# Mutating a minibinder against an archaeal transcription elongation factor

The target is a transcription elongation factor, or possibly one domain of it, from an unclassified member of Candidatus Bathyarchaeota.

Target sequence: MGRRRKKEEKIIRKTLPELFLCPNCAKNSIKVTIDPKNNLAGIRCSACHLHGRITIEPNTAPVDAYSIFVDKYYEEEATHKVG

Starting binder sequence: SEEEENERLADEVVALMKEGIELDTNDKKLLSKAFKAARKINNPEILEDLRDEALELAEEKTQEAVISIYNYVLAKARRVRKALAKAAAAAKSG

Co-folded model of the target and the binder:
């Protein structure tokens, strides 16, 4: 709509693939690769080589896959606290 | 209550983001604390309020940790709302 011209400006800022901050090494080096045909997302840190694959729903955005991966990362960390 | 705990967690996330901005740092310990607090929040209204506040902080300072916490909260708010809508649809059809 006409009143959304400023939102189009923000969309321009967001159209390129993004890197995300790695929860393990705190570097901006996480890349998310979406494979919608197989309902998979690959997540990989190029700095510390943290990686994983997650099952995704159709139309999952990279940021959504990132948030799921962060949850799995901290779930796994919590299991390491078992003494 | 669970709502009070969720509000406390949201306040903790905001405080941690502000600390990272103030110290101009992507400290892993601050990042870890913020993610751990945010991932425990399940109240959709609180998540959406946190999302909006996190966006303001991310716009104020384009620090990578702040942006990443904002992105996490944005995505979680959507997941929680989607889950609630799914549950409401099931309850209505039952």
């Amino acid at each position: 709509m006409g009143r959304r011209r400023k939102k189009e400006e923000k969309i321009i800022r967001k159209t390129l693939p993004e890197l995300f901050l790695c929860p393990n090494c705190a570097k901006n080096s996480i890349k998310v690769t979406i494979d919608p045909k197989n309902n998979l997302a690959g997540i990989r840190c190029s700095a510390c080589h943290l990686h994983g694959r997650i099952t995704i729903e159709p139309n999952t955005a990279p940021v959504d896959a990132y948030s799921i991966f962060v949850d799995k990362y901290y779930e796994e960390e919590a299991t390491h606290k078992v003494g | 209550s669970e709502e009070e705990e969720n509000e406390r967690l949201a306040d903790e996330v905001v405080a941690l983001m502000k600390e990272g901005i103030e110290l101009d740092t992507n400290d892993k310990k601050l990042l870890s604390k913020a993610f751990k607090a945010a991932r425990k929040i399940n109240n959709p209204e609180i998540l959406e309020d946190l999302r909006d506040e996190a966006l303001e902080l991310a716009e104020e300072k384009t620090q990578e940790a702040v942006i990443s916490i904002y992105n996490y909260v944005l995505a979680k708010a959507r997941r929680v709302r989607k889950a609630l809508a799914k549950a409401a649809a099931a309850a209505k059809s039952g």

All structures and effects on binding described here are computed, and none has been measured.

Design 1. E56D+E59G alters two glutamates in helix 3 of the starting binder, which serves as the baseline. E56 has no stable contact with the target, and E59 only grazes target K10. The design scores level with the baseline and is set aside. Neither D56 nor G59 holds a target contact, which suggests that the two glutamates contribute little to this interface.

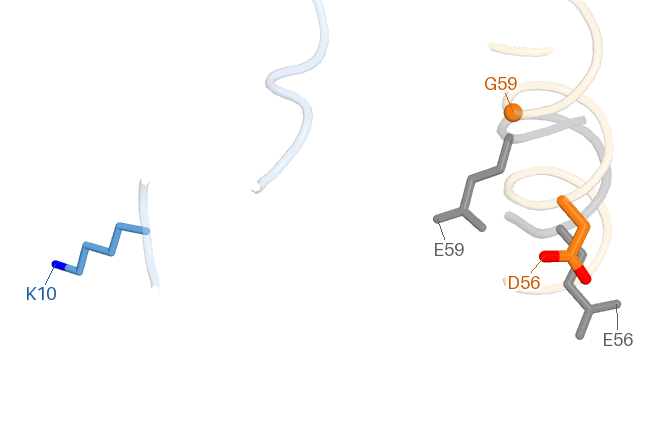
E56D+E59G near target K10, with old side chains in gray, new ones in orange and target residues in blue. In every panel, a dashed line is a polar contact in that particular model; the text follows the consensus of the predictions, so the two can differ.

Design 2. K36M+Y72R changes helices 2 and 4. Binder K36 lies against target Y74 and forms a salt bridge with E77, although it is close to the like charge of K81. Binder Y72 covers target S67, V70 and D71 and hydrogen-bonds to D71. The modelled interface deteriorates sharply, and the pair is dropped. The binder can no longer be placed reliably, so there are no new contacts to interpret. Exchanging a well-packed ring for a flexible, charged side chain is a plausible cause, but the two mutations are not separated.

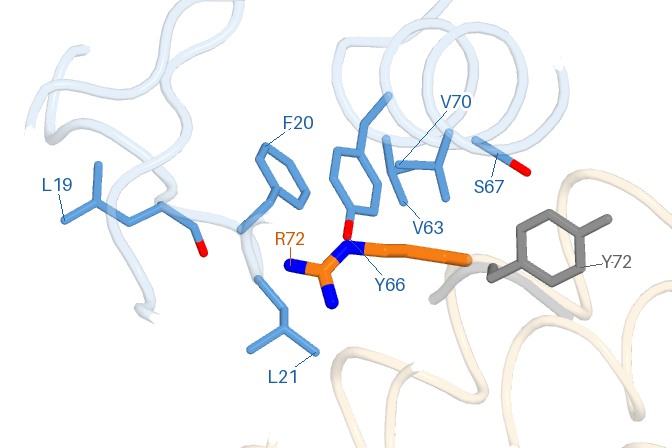
Y72R with target L19, F20, L21, V63, Y66, S67 and V70.

Design 3. L31W+S32R enlarges two neighbors in helix 2, where L31 contacts target L21 and A26, and S32 contacts target Y74. The result is computed to be neutral, so the baseline stays. W31 only brushes the leucine's former partners, while R32 hydrogen-bonds to target Y73 and the P23 backbone and pairs with E77. Binder K28 trades its hold on target N24 for contact with C25, and binder R39 loses a hydrogen bond. Gains and losses may roughly cancel.

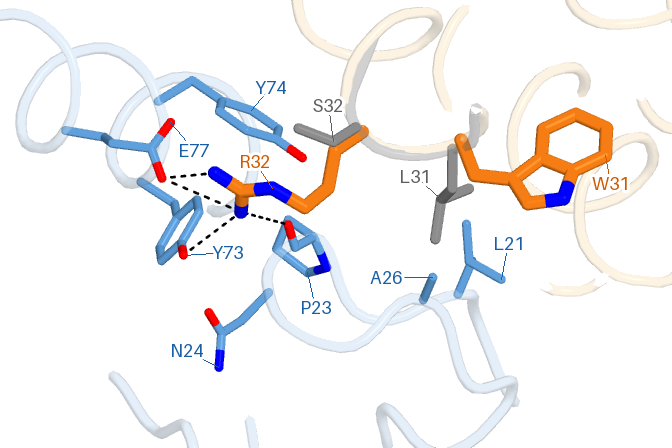
L31W+S32R with target L21, P23, N24, A26, Y73, Y74 and E77, the old binder superimposed on the new pose.

Design 4. E59Q replaces the helix 3 glutamate that grazes target K10 with an uncharged amide of similar size. This design scores above the baseline and takes its place. The binder shifts, and Q59 rests against target K14. Binder E64 leaves target N28 and, together with binder I67, meets target L19, while binder N26 reaches target L21. Since glycine at 59 brings no gain in design 1, removing the charge is probably not enough; the glutamine may also help seat the binder against these loop leucines.

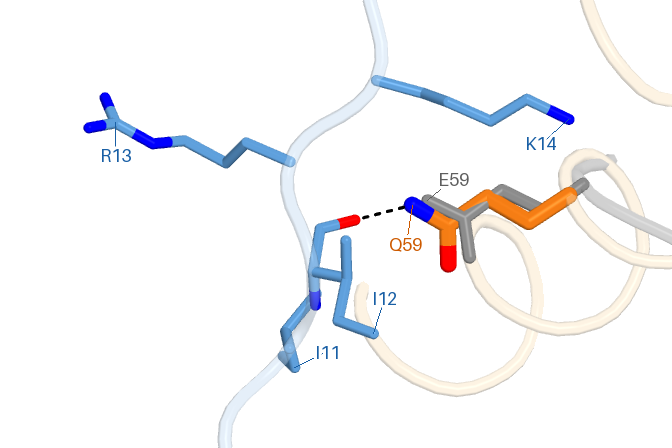
E59Q with target I11, I12, R13 and K14, the old binder superimposed on the new pose.

Design 5. G20M+K86R changes one position in helix 1 and one late in helix 4, neither in lasting contact with the target. The modelled interface improves, and both mutations join E59Q in the baseline. M20 stays out of contact, but R86 forms a salt bridge with target E57, and binder N71 gains a hydrogen bond to the target P17 backbone. Arginine's long reach and its ability to pair with a carboxylate offer a likely explanation, though a contribution from M20, perhaps through helix stability, cannot be excluded.

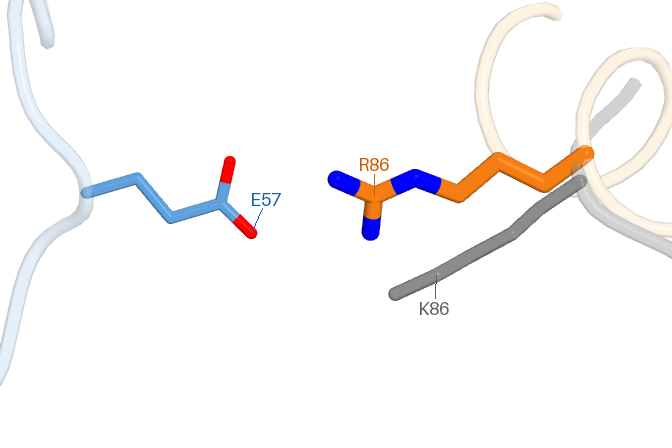
K86R and target E57.

Design 6. K28H replaces a helix 2 lysine that lies against target N24 and hydrogen-bonds to its backbone. The design scores about the same as the baseline and is not kept. H28 bonds to the backbone of target P23 and N24 and touches N24, C25 and A26. Either side chain appears able to serve as a polar partner for this loop, and the extra contacts bring no predicted advantage.

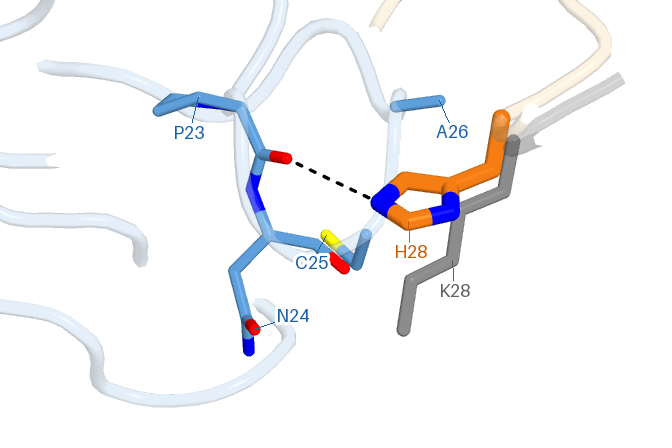
K28H beside target P23, N24, C25 and A26.

Design 7. D52I+E64V makes two acidic positions hydrophobic. D52 in helix 3 has no steady partner on the target, and E64 in helix 4 leans on target L19. The computed effect is negligible, leaving the baseline as it is. I52 remains out of contact, V64 touches target L19 and L21, and binder N26 gains a hydrogen bond to the target A26 backbone. Valine may substitute for the nonpolar stem of glutamate, which would mean that a charge is not essential at 64.

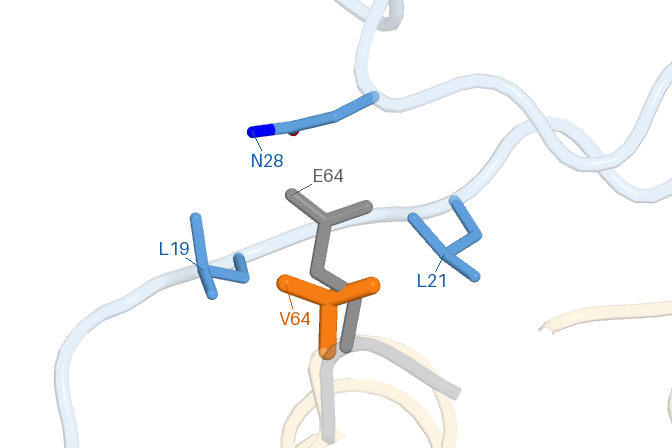
E64V with target L19, L21 and N28.

Design 8. Y72Q removes the helix 4 ring that spans target S67, V70 and D71 and hydrogen-bonds to D71. The mutation is computed to be unfavorable and is discarded. Q72 keeps a bond to D71, adds bonds to S67 and still touches S67 and V70. However, it no longer packs against D71, and binder N71 loses contact with target F20. The broad aromatic surface seems to be worth more on this target helix than additional hydrogen bonds.

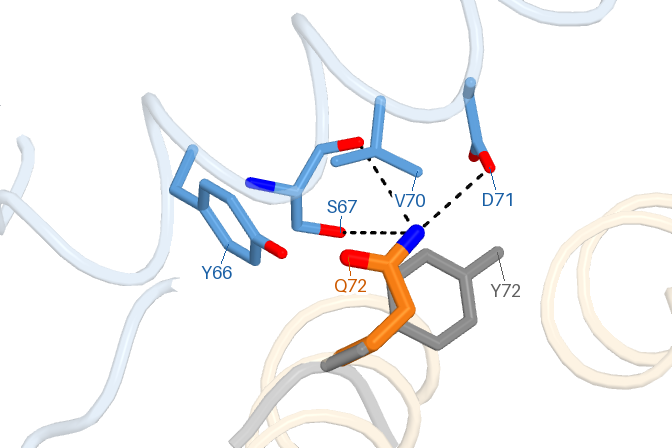
Y72Q with target Y66, S67, V70 and D71.

Design 9. Y70F takes the hydroxyl from a helix 4 tyrosine that sits against target L16. The modelled interface is essentially unchanged, and the baseline retains tyrosine. F70 meets L16 as well, so the ring probably supplies what this nonpolar contact needs.

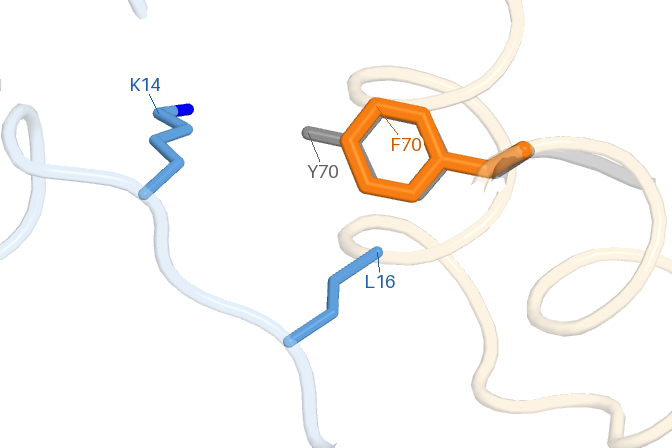
Y70F beside target K14 and L16.

Design 10. Q59M+E64A replaces Q59, which in the current baseline only skims target K14, and E64, which contacts target L19. The pair scores below the baseline and is not adopted. M59 lightly touches target K14 and L16, and A64 contacts L21 in place of L19. Binder S68 exchanges its hydrogen bond to target Y66 for one to the L19 backbone, and binder N71 loses its bond to target P17. This rearrangement may account for the cost, which cannot be assigned to either mutation alone.

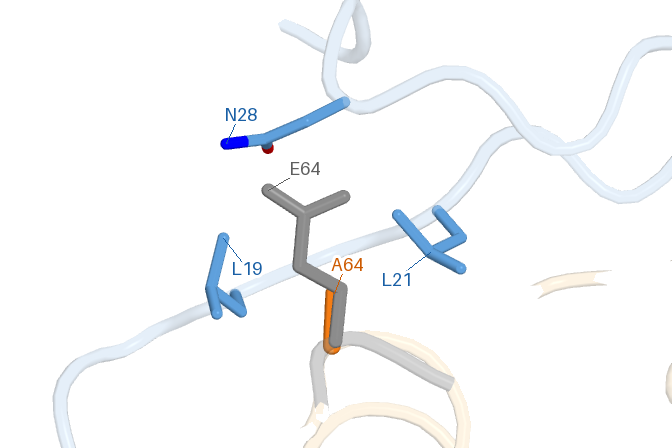
E64A with target L19, L21 and N28.

Design 11. L55E puts a carboxylate where a helix 3 leucine meets target L16. The modelled interface deteriorates, so leucine stays. E55 finds no stable partner, and the binder shifts: its E64 picks up target N28, but its N26, L31 and S32 lose target L21, A26 and Y74, respectively. A charged group is a poor match for a leucine, and the hydrophobic contact at 55 probably helps position distant parts of the binder.

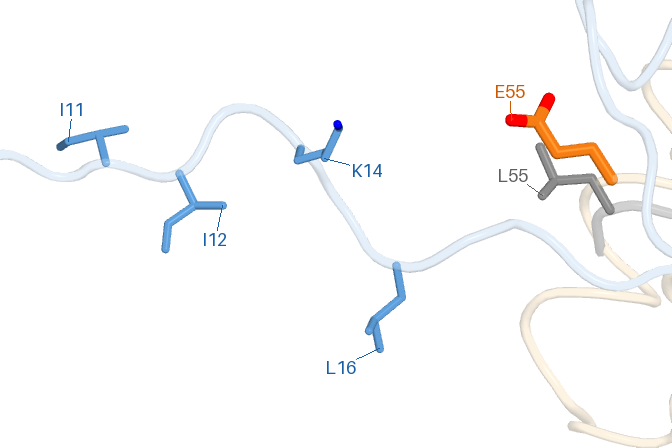
L55E with target I11, I12, K14 and L16.

Design 12. R78E+R79I changes adjacent arginines in helix 4. R78 forms a salt bridge with target D64, while R79 pairs with target D71, hydrogen-bonds to S67 and lies along S67 and I68. The design scores far below the baseline and is dropped. E78 pairs with target R13 but sits near the negative charge of D64, and I79 scarcely reaches S67. Binder K82 also loses its bridge to target E57. Together the mutations likely break the charge match with the target's acidic surface.

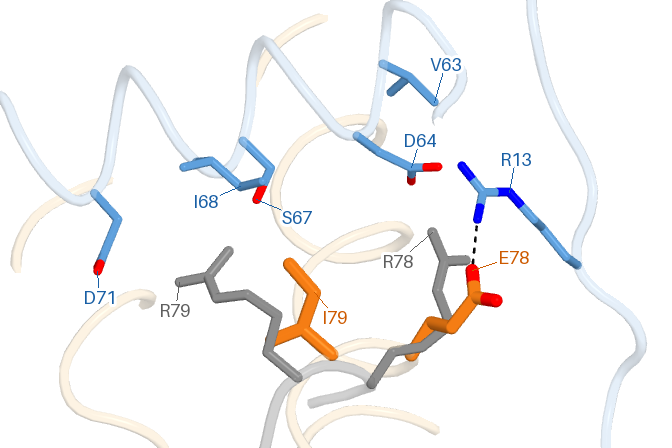
R78E+R79I with target R13, V63, D64, S67, I68 and D71.

Design 13. S32A+S93N replaces a helix 2 serine that touches target Y74 and a serine near the C-terminus with no steady contact. The pair is computed to make little difference and is not carried forward. A32 still touches Y74 and N93 remains free, while binder K28 loses its packing against target N24. The hydroxyl at 32 appears dispensable.

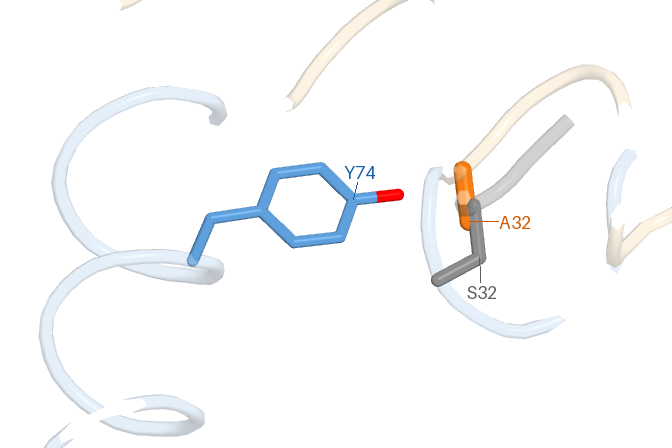
S32A and target Y74.

Design 14. S68M lengthens a small helix 4 residue that nestles against target L21 and hydrogen-bonds to both the L21 backbone and target Y66. The mutation is computed to be strongly unfavorable, and serine is retained. M68 touches L21 and Y66 but makes neither hydrogen bond. Nearby, binder N71 loses its bond to the target L19 backbone and its contact with F20. Methionine probably both removes a needed polar partner and crowds a closely fitted site.

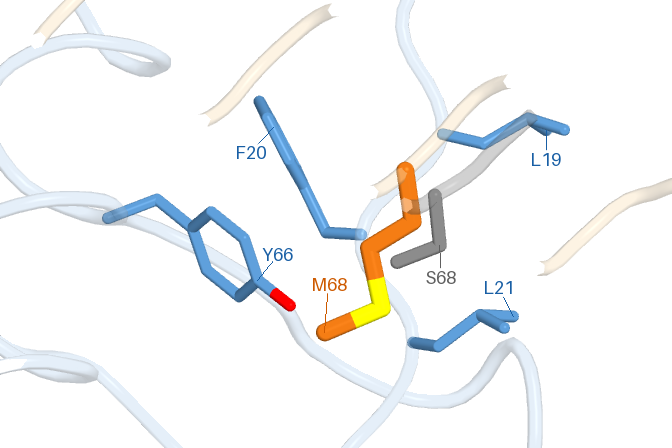
S68M among target L19, F20, L21 and Y66.

Design 15. K28L+R78M makes two basic residues nonpolar: K28, which contacts target N24 and bonds to its backbone, and R78, which pairs with target D64. The modelled interface deteriorates greatly, and the baseline stands. The binder adopts a different pose, with L28 against target P23 and M78 lacking a stable partner. Losing polar anchors on two helices at once may explain the move, though the share of each is unknown.

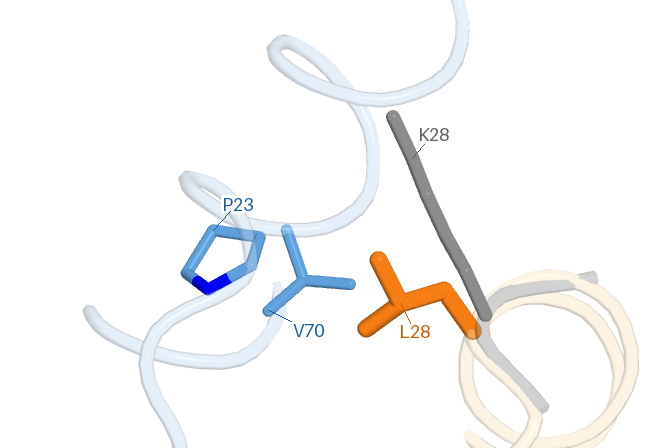
K28L with target P23 and V70, the old binder superimposed on the new pose.

Design 16. K36N shortens the helix 2 lysine that rests on target Y74 and pairs with E77. The design scores on a par with the baseline, which keeps lysine. N36 maintains the Y74 contact without the salt bridge, and binder S32 gains a hydrogen bond to Y74. The bridge thus seems replaceable, which points tentatively to Y72R as the larger problem in design 2.

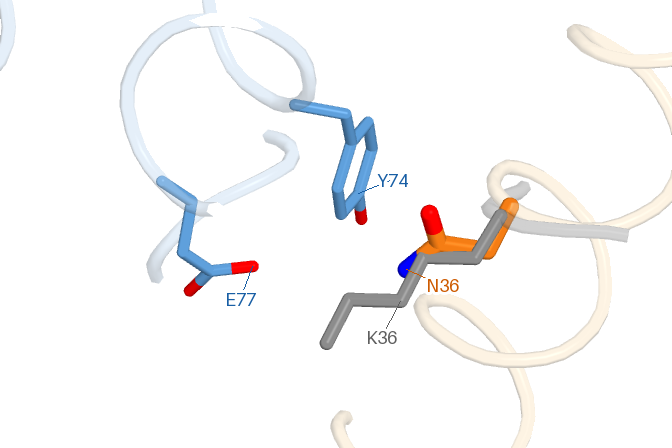
K36N beside target Y74 and E77.

Design 17. L31V+R78H shortens the leucine that contacts target L21 and A26 and replaces the arginine paired with target D64. This combination scores below the baseline and is set aside. V31 keeps only L21, and H78 has no lasting contact. The binder shifts, separating its S32, L55 and E64 from target Y74, L16 and L19. Histidine, shorter and mostly uncharged, is probably a poor substitute for arginine, although reduced packing at 31 may also matter.

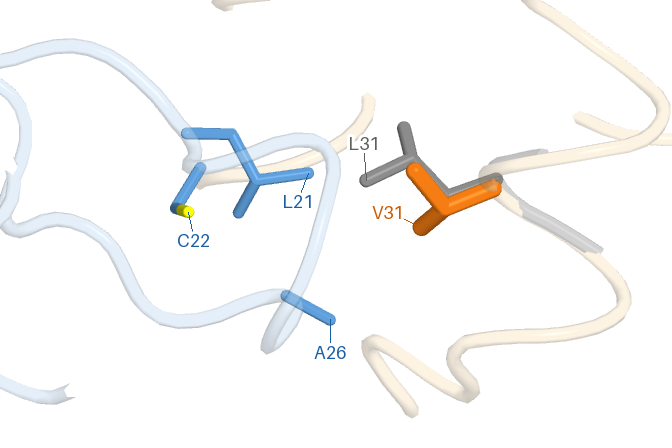
L31V with target L21, C22 and A26.

Design 18. E64D removes one methylene from the binder glutamate that leans on target L19. The change is computed to be unfavorable and is not kept. The new aspartate touches target L19 and L21, so the contacts alone do not explain the result. Given that valine is tolerated in design 7, one possibility is that aspartate holds its charge too close to these leucines.

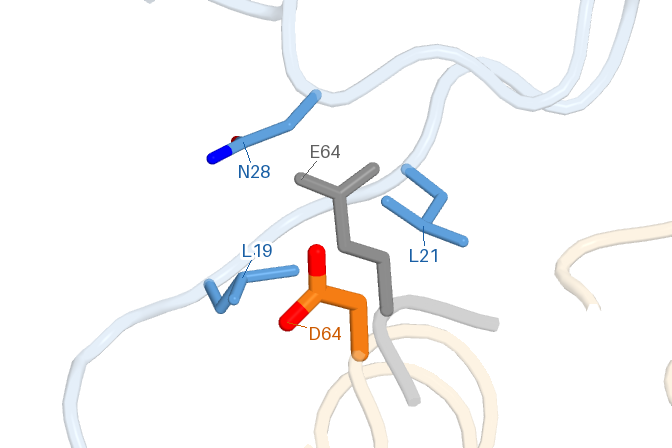
E64D with target L19, L21 and N28.

Design 19. Q59D places a short acidic residue where glutamine skims target K14. The modelled interface deteriorates, and glutamine remains. D59 has no stable contact, binder L55 loses target L16, and binder E64 and I67 lose target L19, with E64 returning to target N28. This largely reverses the changes of design 4, supporting the idea that position 59 acts through the way the binder sits against the target loop.

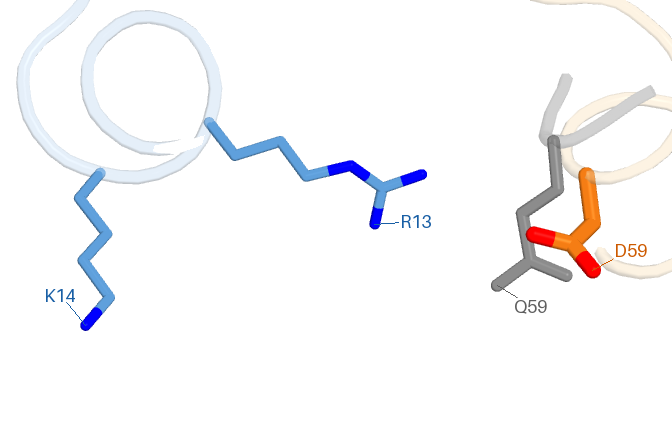
Q59D near target R13 and K14.

The best design overall is design 5, which carries G20M+E59Q+K86R. It scores far above the starting binder, and its interface is predicted with confidence.

Final binder sequence: SEEEENERLADEVVALMKEMIELDTNDKKLLSKAFKAARKINNPEILEDLRDEALELAQEKTQEAVISIYNYVLAKARRVRKALARAAAAAKSG

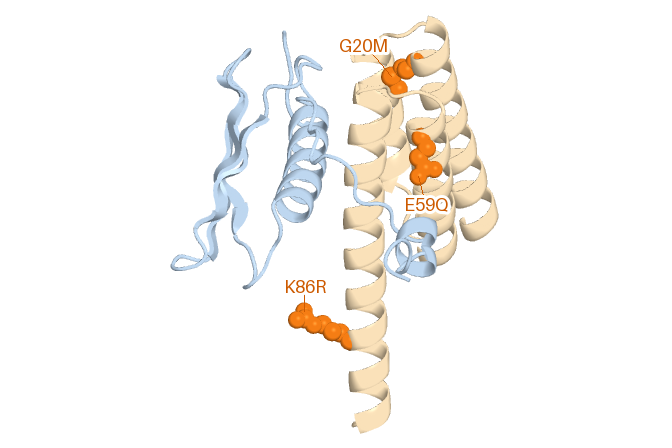
The final complex, with the target in pale blue, the binder in pale orange and the side chains of G20M+E59Q+K86R as orange spheres.

The predictions favor a binder whose helix 4 carries the center of the interface. They prefer a small hydrogen-bonding serine at 68, facing target L21 and Y66, and a tyrosine at 72 across target S67, V70 and D71, with binder N71 bonding to the target loop backbone. Farther along, they favor long basic side chains: R78 for target D64, R79 for target D71, and K82 and R86 for target E57. The evidence for these charges comes from paired mutations, so it supports the group more firmly than any one member.

Around this center, the models favor nonpolar contact with the target's loop leucines, with binder L55 and a ring at 70 on L16, binder E64 and I67 on L19, and binder L31 on L21. Glutamine is the preferred residue among those tried at 59. Helix 2, where F35 and R39 meet target Y74, is more permissive, accepting histidine at 28, alanine at 32 or asparagine at 36 without gain. For predicted binding, the changes to avoid are bulk at 68, loss of the ring at 72, removal of the positive charges at 78 and 79, an acid at 55 or 59, and aspartate at 64.